The starting design is a nanobody that sits against a JAB domain-containing protein from Chryseobacterium, using all three CDR loops and part of its framework. None of the binders here has been made or assayed, so both the structures and the effects on binding are predictions.

Target sequence: MNFKFENIKITIDESLLDIFNEYIQDDQKKNEAGGILTGLIYKDMVEVCNCSVPSSHDRRSRYNFVRSKIAAQEFLINRFKISDGREIYLGEWHTHPEQYPTPSYCDIVSFKKTIKTNKFYSELFFMIIVGTKGYYLAIYNKKGKVCYESKIPLE

Starting nanobody: EVQLVESGGGLVQAGGSLRLSCAASGFRVSRRIIDWYRQAPGKQRVVVASILVSGITFYSNSVKGRFTISRDNAKNTVYLQMNSLKPEDTAVYYCAAIAIPKGEPARLYWGQGTQVTVSS

A model of the two together, with the target as the first chain:
Amino acid sequence: MNFKFENIKITIDESLLDIFNEYIQDDQKKNEAGGILTGLIYKDMVEVCNCSVPSSHDRRSRYNFVRSKIAAQEFLINRFKISDGREIYLGEWHTHPEQYPTPSYCDIVSFKKTIKTNKFYSELFFMIIVGTKGYYLAIYNKKGKVCYESKIPLE
Amino acid sequence: EVQLVESGGGLVQAGGSLRLSCAASGFRVSRRIIDWYRQAPGKQRVVVASILVSGITFYSNSVKGRFTISRDNAKNTVYLQMNSLKPEDTAVYYCAAIAIPKGEPARLYWGQGTQVTVSS
């Protein structure tokens, strides 16, 4: 997935879309899933190239996903270390059971809090919500303001 | 079924070389990030090399310049070439990837590990 935002090329690796599609809540037995997004920043490009996935330490239900803070921190630390600081936190992804999702109030508040209370290197932060027929994608700035929103069909 | 199988470990003298292989089945190595981890006796498992889908490679500072990760998409295999081995490199080496089993969600898979022992 490729597009431009304010003269910056945004790439979301198709390998991540493969992963997200496996977690789509397209039947009532599937629980909510989520993880963090990491990637690389270049002068004129941002590449979202990696994500964490639910682990055995996460708590999941049809309508709730509680990510282990320890597992998320370990993932981030490992990616930051192995990349010599080049692969950094770029945001979060999770699933919704509706066809074309919008973020809940809790989604927005939690994501803004994460951006504002942490010293992340990035100027841009991605929220990706995976529905049964499309994605919601938003880009937030460092101040927690949404700067870009899009709805993208799965087709 | 998803499987990762490491091979190529063994006993080697300091300064020597080994090449580890990670043969994958149930997914394509070209479509996933593949990592090599190692676990020294009494220590936690730590990442030492990573290859991105794009082909970009990353290395921990302890192995940079000595180890090379690569992949052969035709053989569905990832390699770790280990040169100038030191006793500190003694560990069980694991390959890991996020993969998607048929009819199940994606998850992190590990191989069984291969022992590398570097004698002084």

Numbering runs sequentially along each chain, without an antibody scheme. In CDR1, Arg31 and Arg32 form salt bridges with target Asp18, and Asp35 pairs with target Arg79. CDR2 lays Phe58 against target Leu40, Ile82, Ser83 and Arg86, while CDR3 covers the target helix bearing Ile19, Glu22 and Tyr23. Each mutant is built on and compared with the reference, the best design so far.

## Asp35Tyr + Tyr59Trp

Binder Asp35 holds the salt bridge to target Arg79, while Tyr59 only grazes target Ile82. This pair is predicted to diminish binding sharply, and the starting design remains the reference. The mutant has no reliable pose. Losing the charge partner of Arg79 is a plausible cause, though the substitutions are not separated.

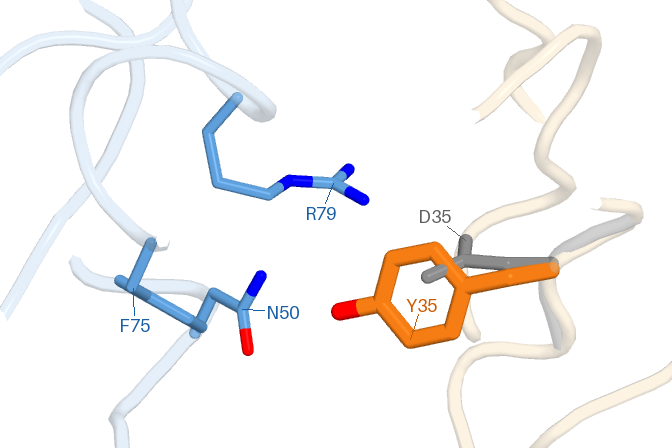
Asp35Tyr is overlaid on the reference pose, with the old side chain gray, the new one orange, and target Asn50, Phe75 and Arg79 blue. Only one of the repeated predictions is pictured each time, with dashes for its possible hydrogen bonds; the description keeps to bonds found in a majority of the models.

## Ile56Trp + Ala106Ile

Binder Ile56 brushes target Leu40 and Tyr42, and Ala106 rests on target Tyr23, hydrogen bonding to it through the backbone. The mutant underperforms badly in silico and cannot be placed with confidence. Either larger side chain could be crowding the interface.

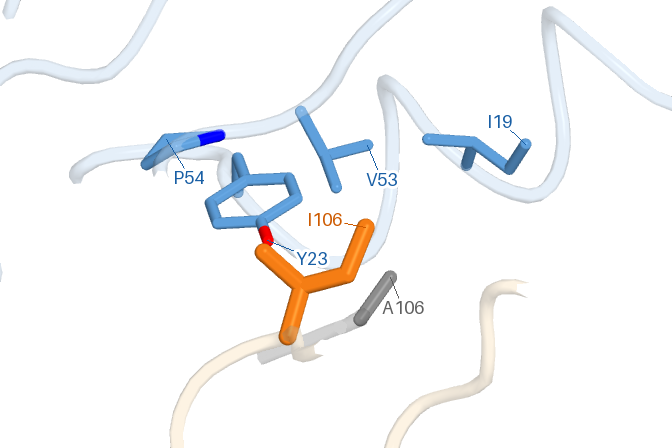
Ala106Ile is overlaid on the reference pose near target Ile19, Tyr23 and Val53.

## Phe58Arg

The binder's Phe58 ring lies against target Leu40, Ile82, Ser83 and Arg86. Arginine here is predicted to diminish binding greatly. No dependable pose emerges, probably because a positive charge suits neither the hydrophobic patch nor the neighbouring target arginine.

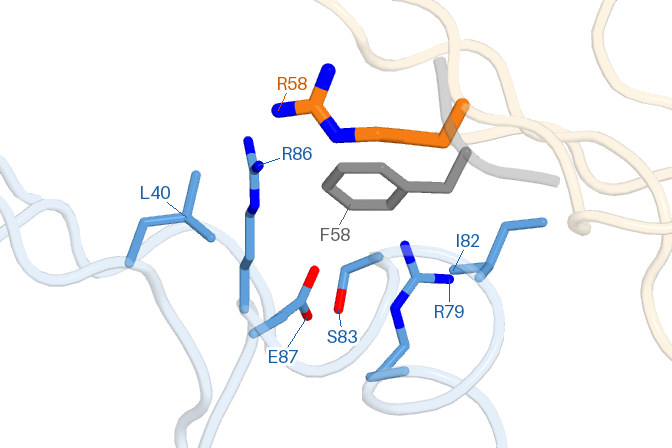
Phe58Arg is shown with target Leu40, Ile82, Ser83 and Arg86.

## Ile33Val

In CDR1, Ile33 leans on target Asn50. The mutant outperforms the starting design in silico and becomes the reference. Valine, one carbon smaller, makes only light contact with target Cys49, Asn50 and Arg79, suggesting that isoleucine brings too much nonpolar bulk to this rather polar spot.

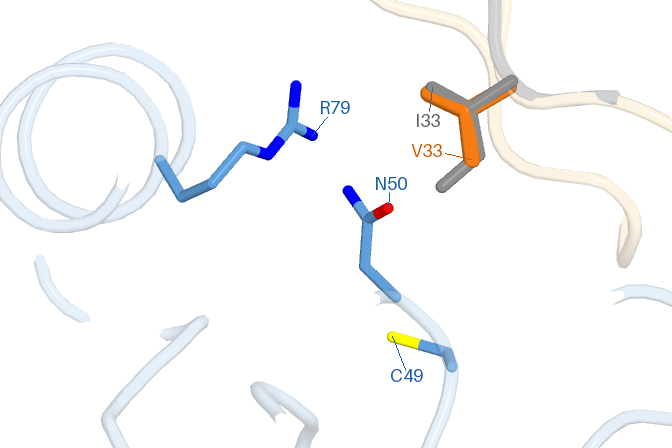
Ile33Val is shown beside target Cys49, Asn50 and Arg79.

## Ser50Asp + Phe58Thr

Binder Ser50 hydrogen bonds to target Arg79 and touches Ile82, while binder Phe58 covers target Ile82, Ser83 and Arg86. Predicted binding is much diminished, so the reference stands. With no trustworthy pose, the cause is uncertain: threonine may leave the patch uncovered, or aspartate may be costly to bury beside Ile82.

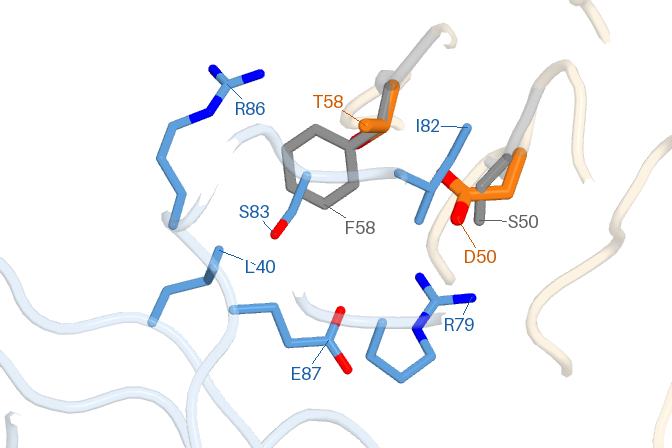
Ser50Asp + Phe58Thr is overlaid on the reference pose by target Arg79, Ile82, Ser83 and Arg86.

## Val33Asn + Tyr59Leu

Binder Val33 skims target Cys49, Asn50 and Arg79, and Tyr59 just reaches target Ile82. Together the substitutions are predicted to boost binding, and both are carried forward. Asn33 hydrogen bonds to the backbone of target Cys49, Leu59 stays peripheral, and binder Ala106 gains contact with target Ile19. The amide satisfying a backbone polar group is a likely reason, although Leu59 may contribute.

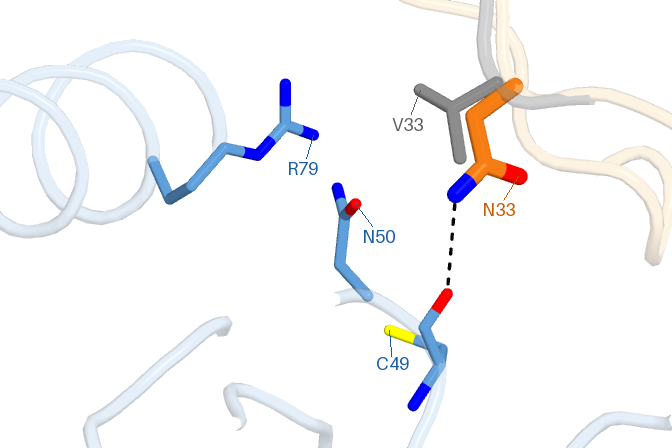
Val33Asn is shown with target Cys49, Asn50 and Arg79.

## Arg31Lys + Phe58Leu

Binder Arg31 pairs with target Asp18, and Phe58 sits on target Ile82, Ser83 and Arg86. In silico, the mutant underperforms by a wide margin. Lys31 loses the salt bridge and merely brushes target Ser15, while Leu58 no longer reaches Arg86. These losses appear to outweigh new contacts from binder Ile56 to target Leu40 and binder Asn61 to target Asp84. Keeping a residue's chemical class need not keep its reach.

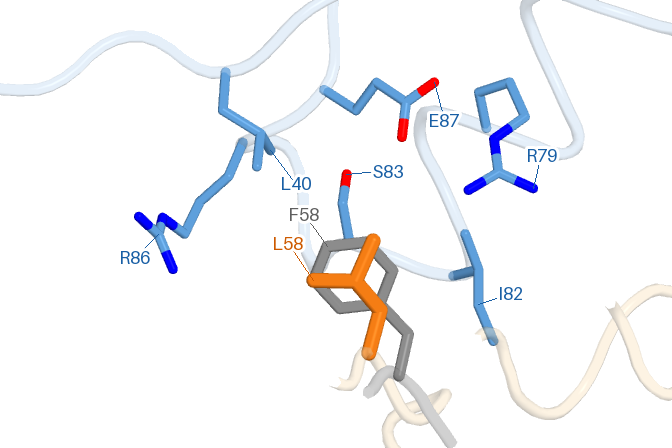
Phe58Leu is shown among target Leu40, Ile82, Ser83 and Arg86.

## Arg31His + Asn33Lys

Both positions lie in CDR1, where Arg31 bridges to target Asp18 and Asn33 bonds to the backbone of target Cys49. Modelled binding diminishes steeply, and the pose is uncertain. Histidine, shorter and mostly neutral, probably cannot keep the salt bridge, and lysine would bring a positive charge near target Arg79.

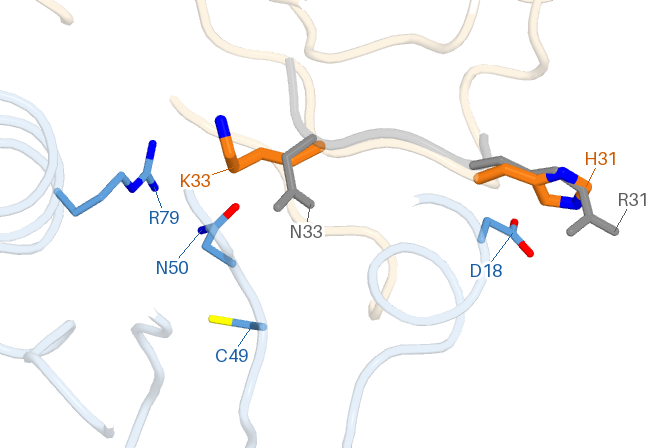
Arg31His + Asn33Lys is shown with target Asp18, Cys49, Asn50 and Arg79.

## Leu52Arg + Leu59His

In CDR2, Leu52 rests against target Cys49 and Leu59 grazes target Ile82. This mutant strongly underperforms the reference in silico, with no convincing placement. Since position 59 is peripheral, the likelier problem is a long, charged residue replacing a nonpolar contact at 52.

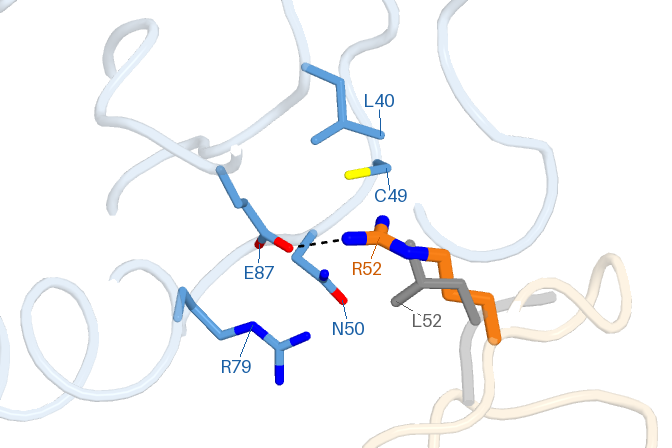
Leu52Arg is shown near target Leu40, Cys49 and Arg79.

## Asp35Leu + Leu59Trp

Binder Asp35 pairs with target Arg79, and Leu59 lies at the edge of target Ile82. The combination is predicted to diminish binding severely and yields no reliable pose. Leucine cannot form the salt bridge, but both mutants that remove Asp35 also add Trp59, so the tryptophan could share the blame.

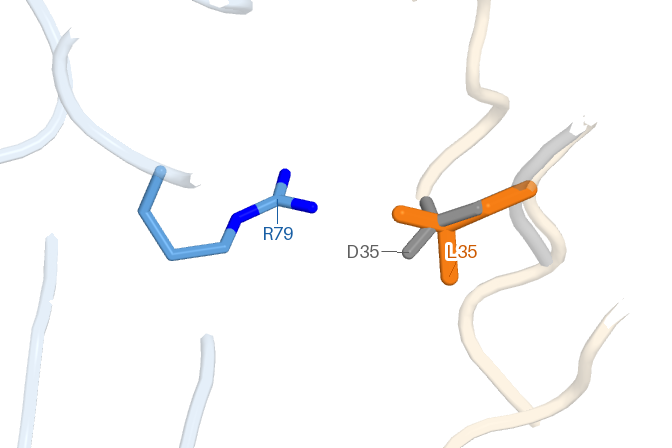
Asp35Leu is overlaid on the reference pose beside target Arg79.

## Phe58Met + Leu108Trp

Binder Phe58 contacts target Ile82, Ser83 and Arg86, while Leu108 in CDR3 scarcely meets target Val53. Predicted binding is about unchanged, and the reference is kept. Met58 lies on target Leu40, Ile82 and Ser83, and Trp108 reaches target Phe75. Flexible, nonpolar methionine may stand in for the ring, or the tryptophan may offset a loss.

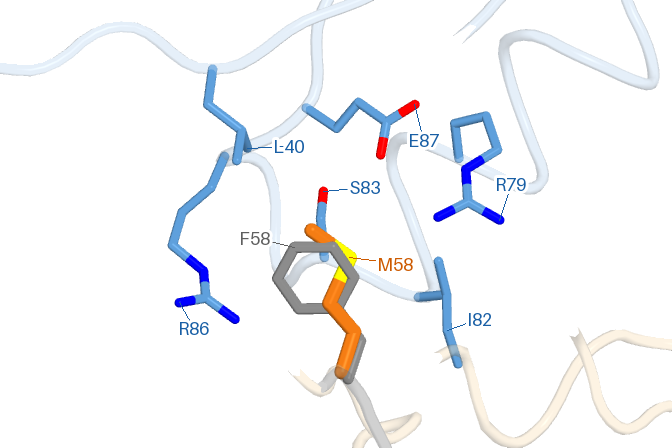
Phe58Met is shown with target Leu40, Ile82, Ser83 and Arg86.

## Phe58Lys

This substitution replaces the binder ring that covers target Ile82, Ser83 and Arg86. The result underperforms heavily in silico and has no dependable pose. As with arginine, a long aliphatic stem apparently cannot make up for a positive charge on this patch.

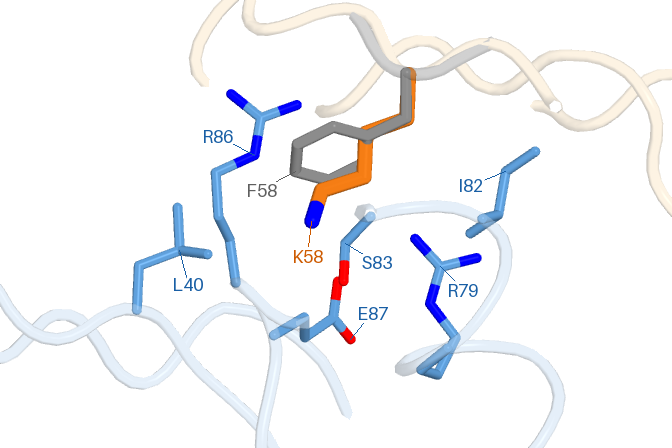
Phe58Lys is overlaid on the reference pose by target Leu40, Ile82, Ser83 and Arg86.

## Ile100Ala + Pro101Ser

In CDR3, Ile100 presses on target Asp18, Ile19 and Glu22, whereas Pro101 has no consistent target contact. The pair is predicted to boost binding and enters the reference. Ala100 keeps only the Glu22 contact, and Ser101 still has no steady partner. Binder Arg31 and Arg32 gain salt bridges to target Glu14 and Glu22, respectively. Binder Val53 also meets target Ser15, while binder Ser50 leaves target Ile82. A smaller side chain, a freer loop or both may let CDR1 settle against the acidic helix.

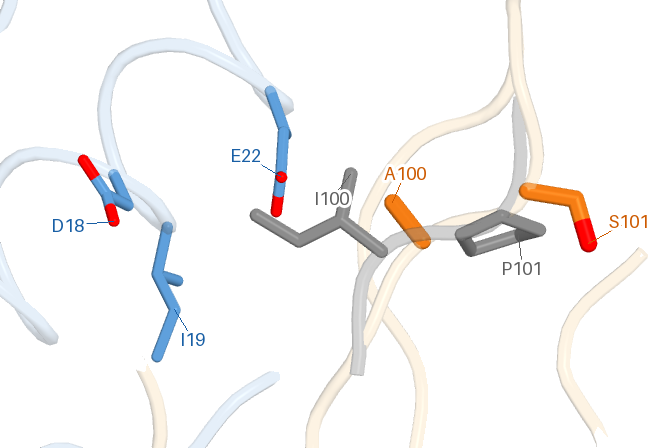
Ile100Ala + Pro101Ser is shown beside target Asp18, Ile19 and Glu22.

## Asn33His + Ala100Asn

Binder Asn33 now hydrogen bonds to target Asn50 as well as the Cys49 backbone, and Ala100 touches target Glu22. Computed binding is greatly diminished, with no confident placement. Histidine may not reproduce the amide's bonding geometry, and asparagine may restore unwanted bulk at 100.

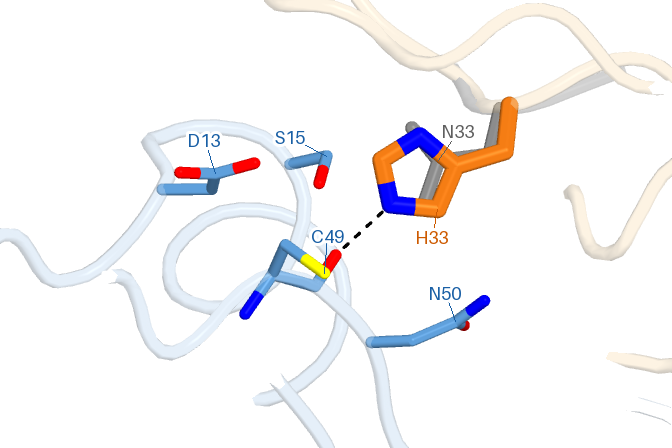
Asn33His is shown with target Asp13, Ser15, Cys49 and Asn50.

## Asn33Pro + Ser101Pro

Binder Asn33 bonds to target Cys49 and Asn50, while Ser101 makes no lasting contact. The mutant underperforms the reference by far in silico. Pro33 only grazes target Ser15, Cys49 and Asn50, and Pro101 finds no steady partner. Binder Val53 loses target Ser15, and binder Ser54 loses its hydrogen bond to target Glu47. Proline's inability to replace the amide bonds probably matters, though stiffening either loop could too.

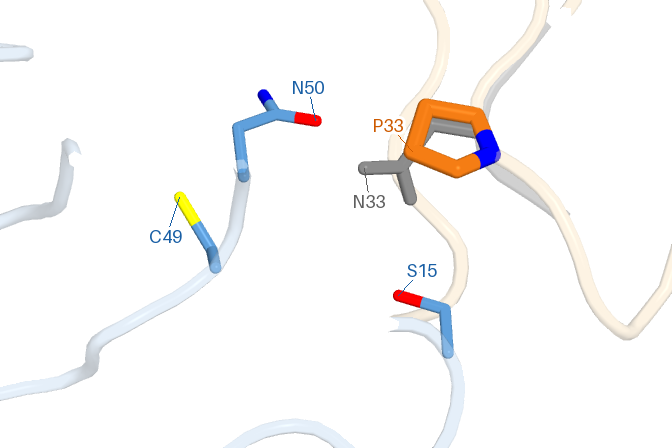
Asn33Pro is shown near target Ser15, Cys49 and Asn50.

## The final design and what the target favors

The best design carries Ile33Asn + Tyr59Leu + Ile100Ala + Pro101Ser and far outperforms the start in silico, with a confidently predicted interface.

Final nanobody: EVQLVESGGGLVQAGGSLRLSCAASGFRVSRRNIDWYRQAPGKQRVVVASILVSGITFLSNSVKGRFTISRDNAKNTVYLQMNSLKPEDTAVYYCAAIAASKGEPARLYWGQGTQVTVSS

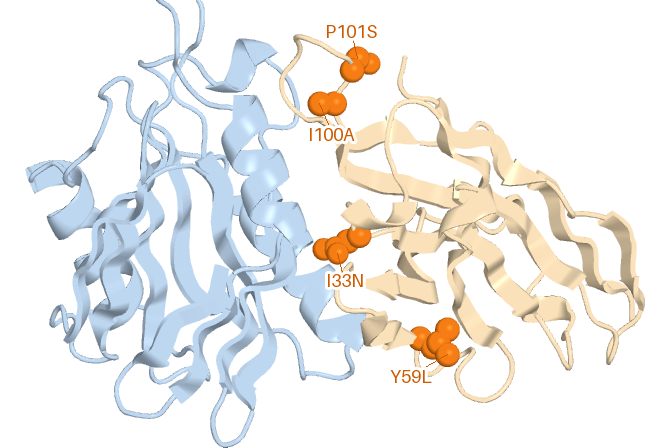
The final complex shows the target in pale blue and the binder in pale orange, with side chains that differ from the start as orange spheres.

In CDR1, the predictions favor arginines at 31 and 32 facing target Glu14, Asp18 and Glu22, aspartate at 35 for target Arg79, and asparagine at 33 to hydrogen bond with target Cys49 and Asn50. In CDR2 they favor phenylalanine, or possibly methionine, at 58 over target Leu40 and Ile82, with leucine at 52 against target Cys49. CDR3 fares best with alanines at 100 and 106 along the target helix and serine at 101.

The clearest thing to avoid is a positive charge at binder position 58. On the weaker evidence of paired substitutions, the predictions also disfavor leucine or threonine at 58, lysine, histidine or proline at 33, charged residues at 50 or 52, and giving up binder Arg31 or Asp35.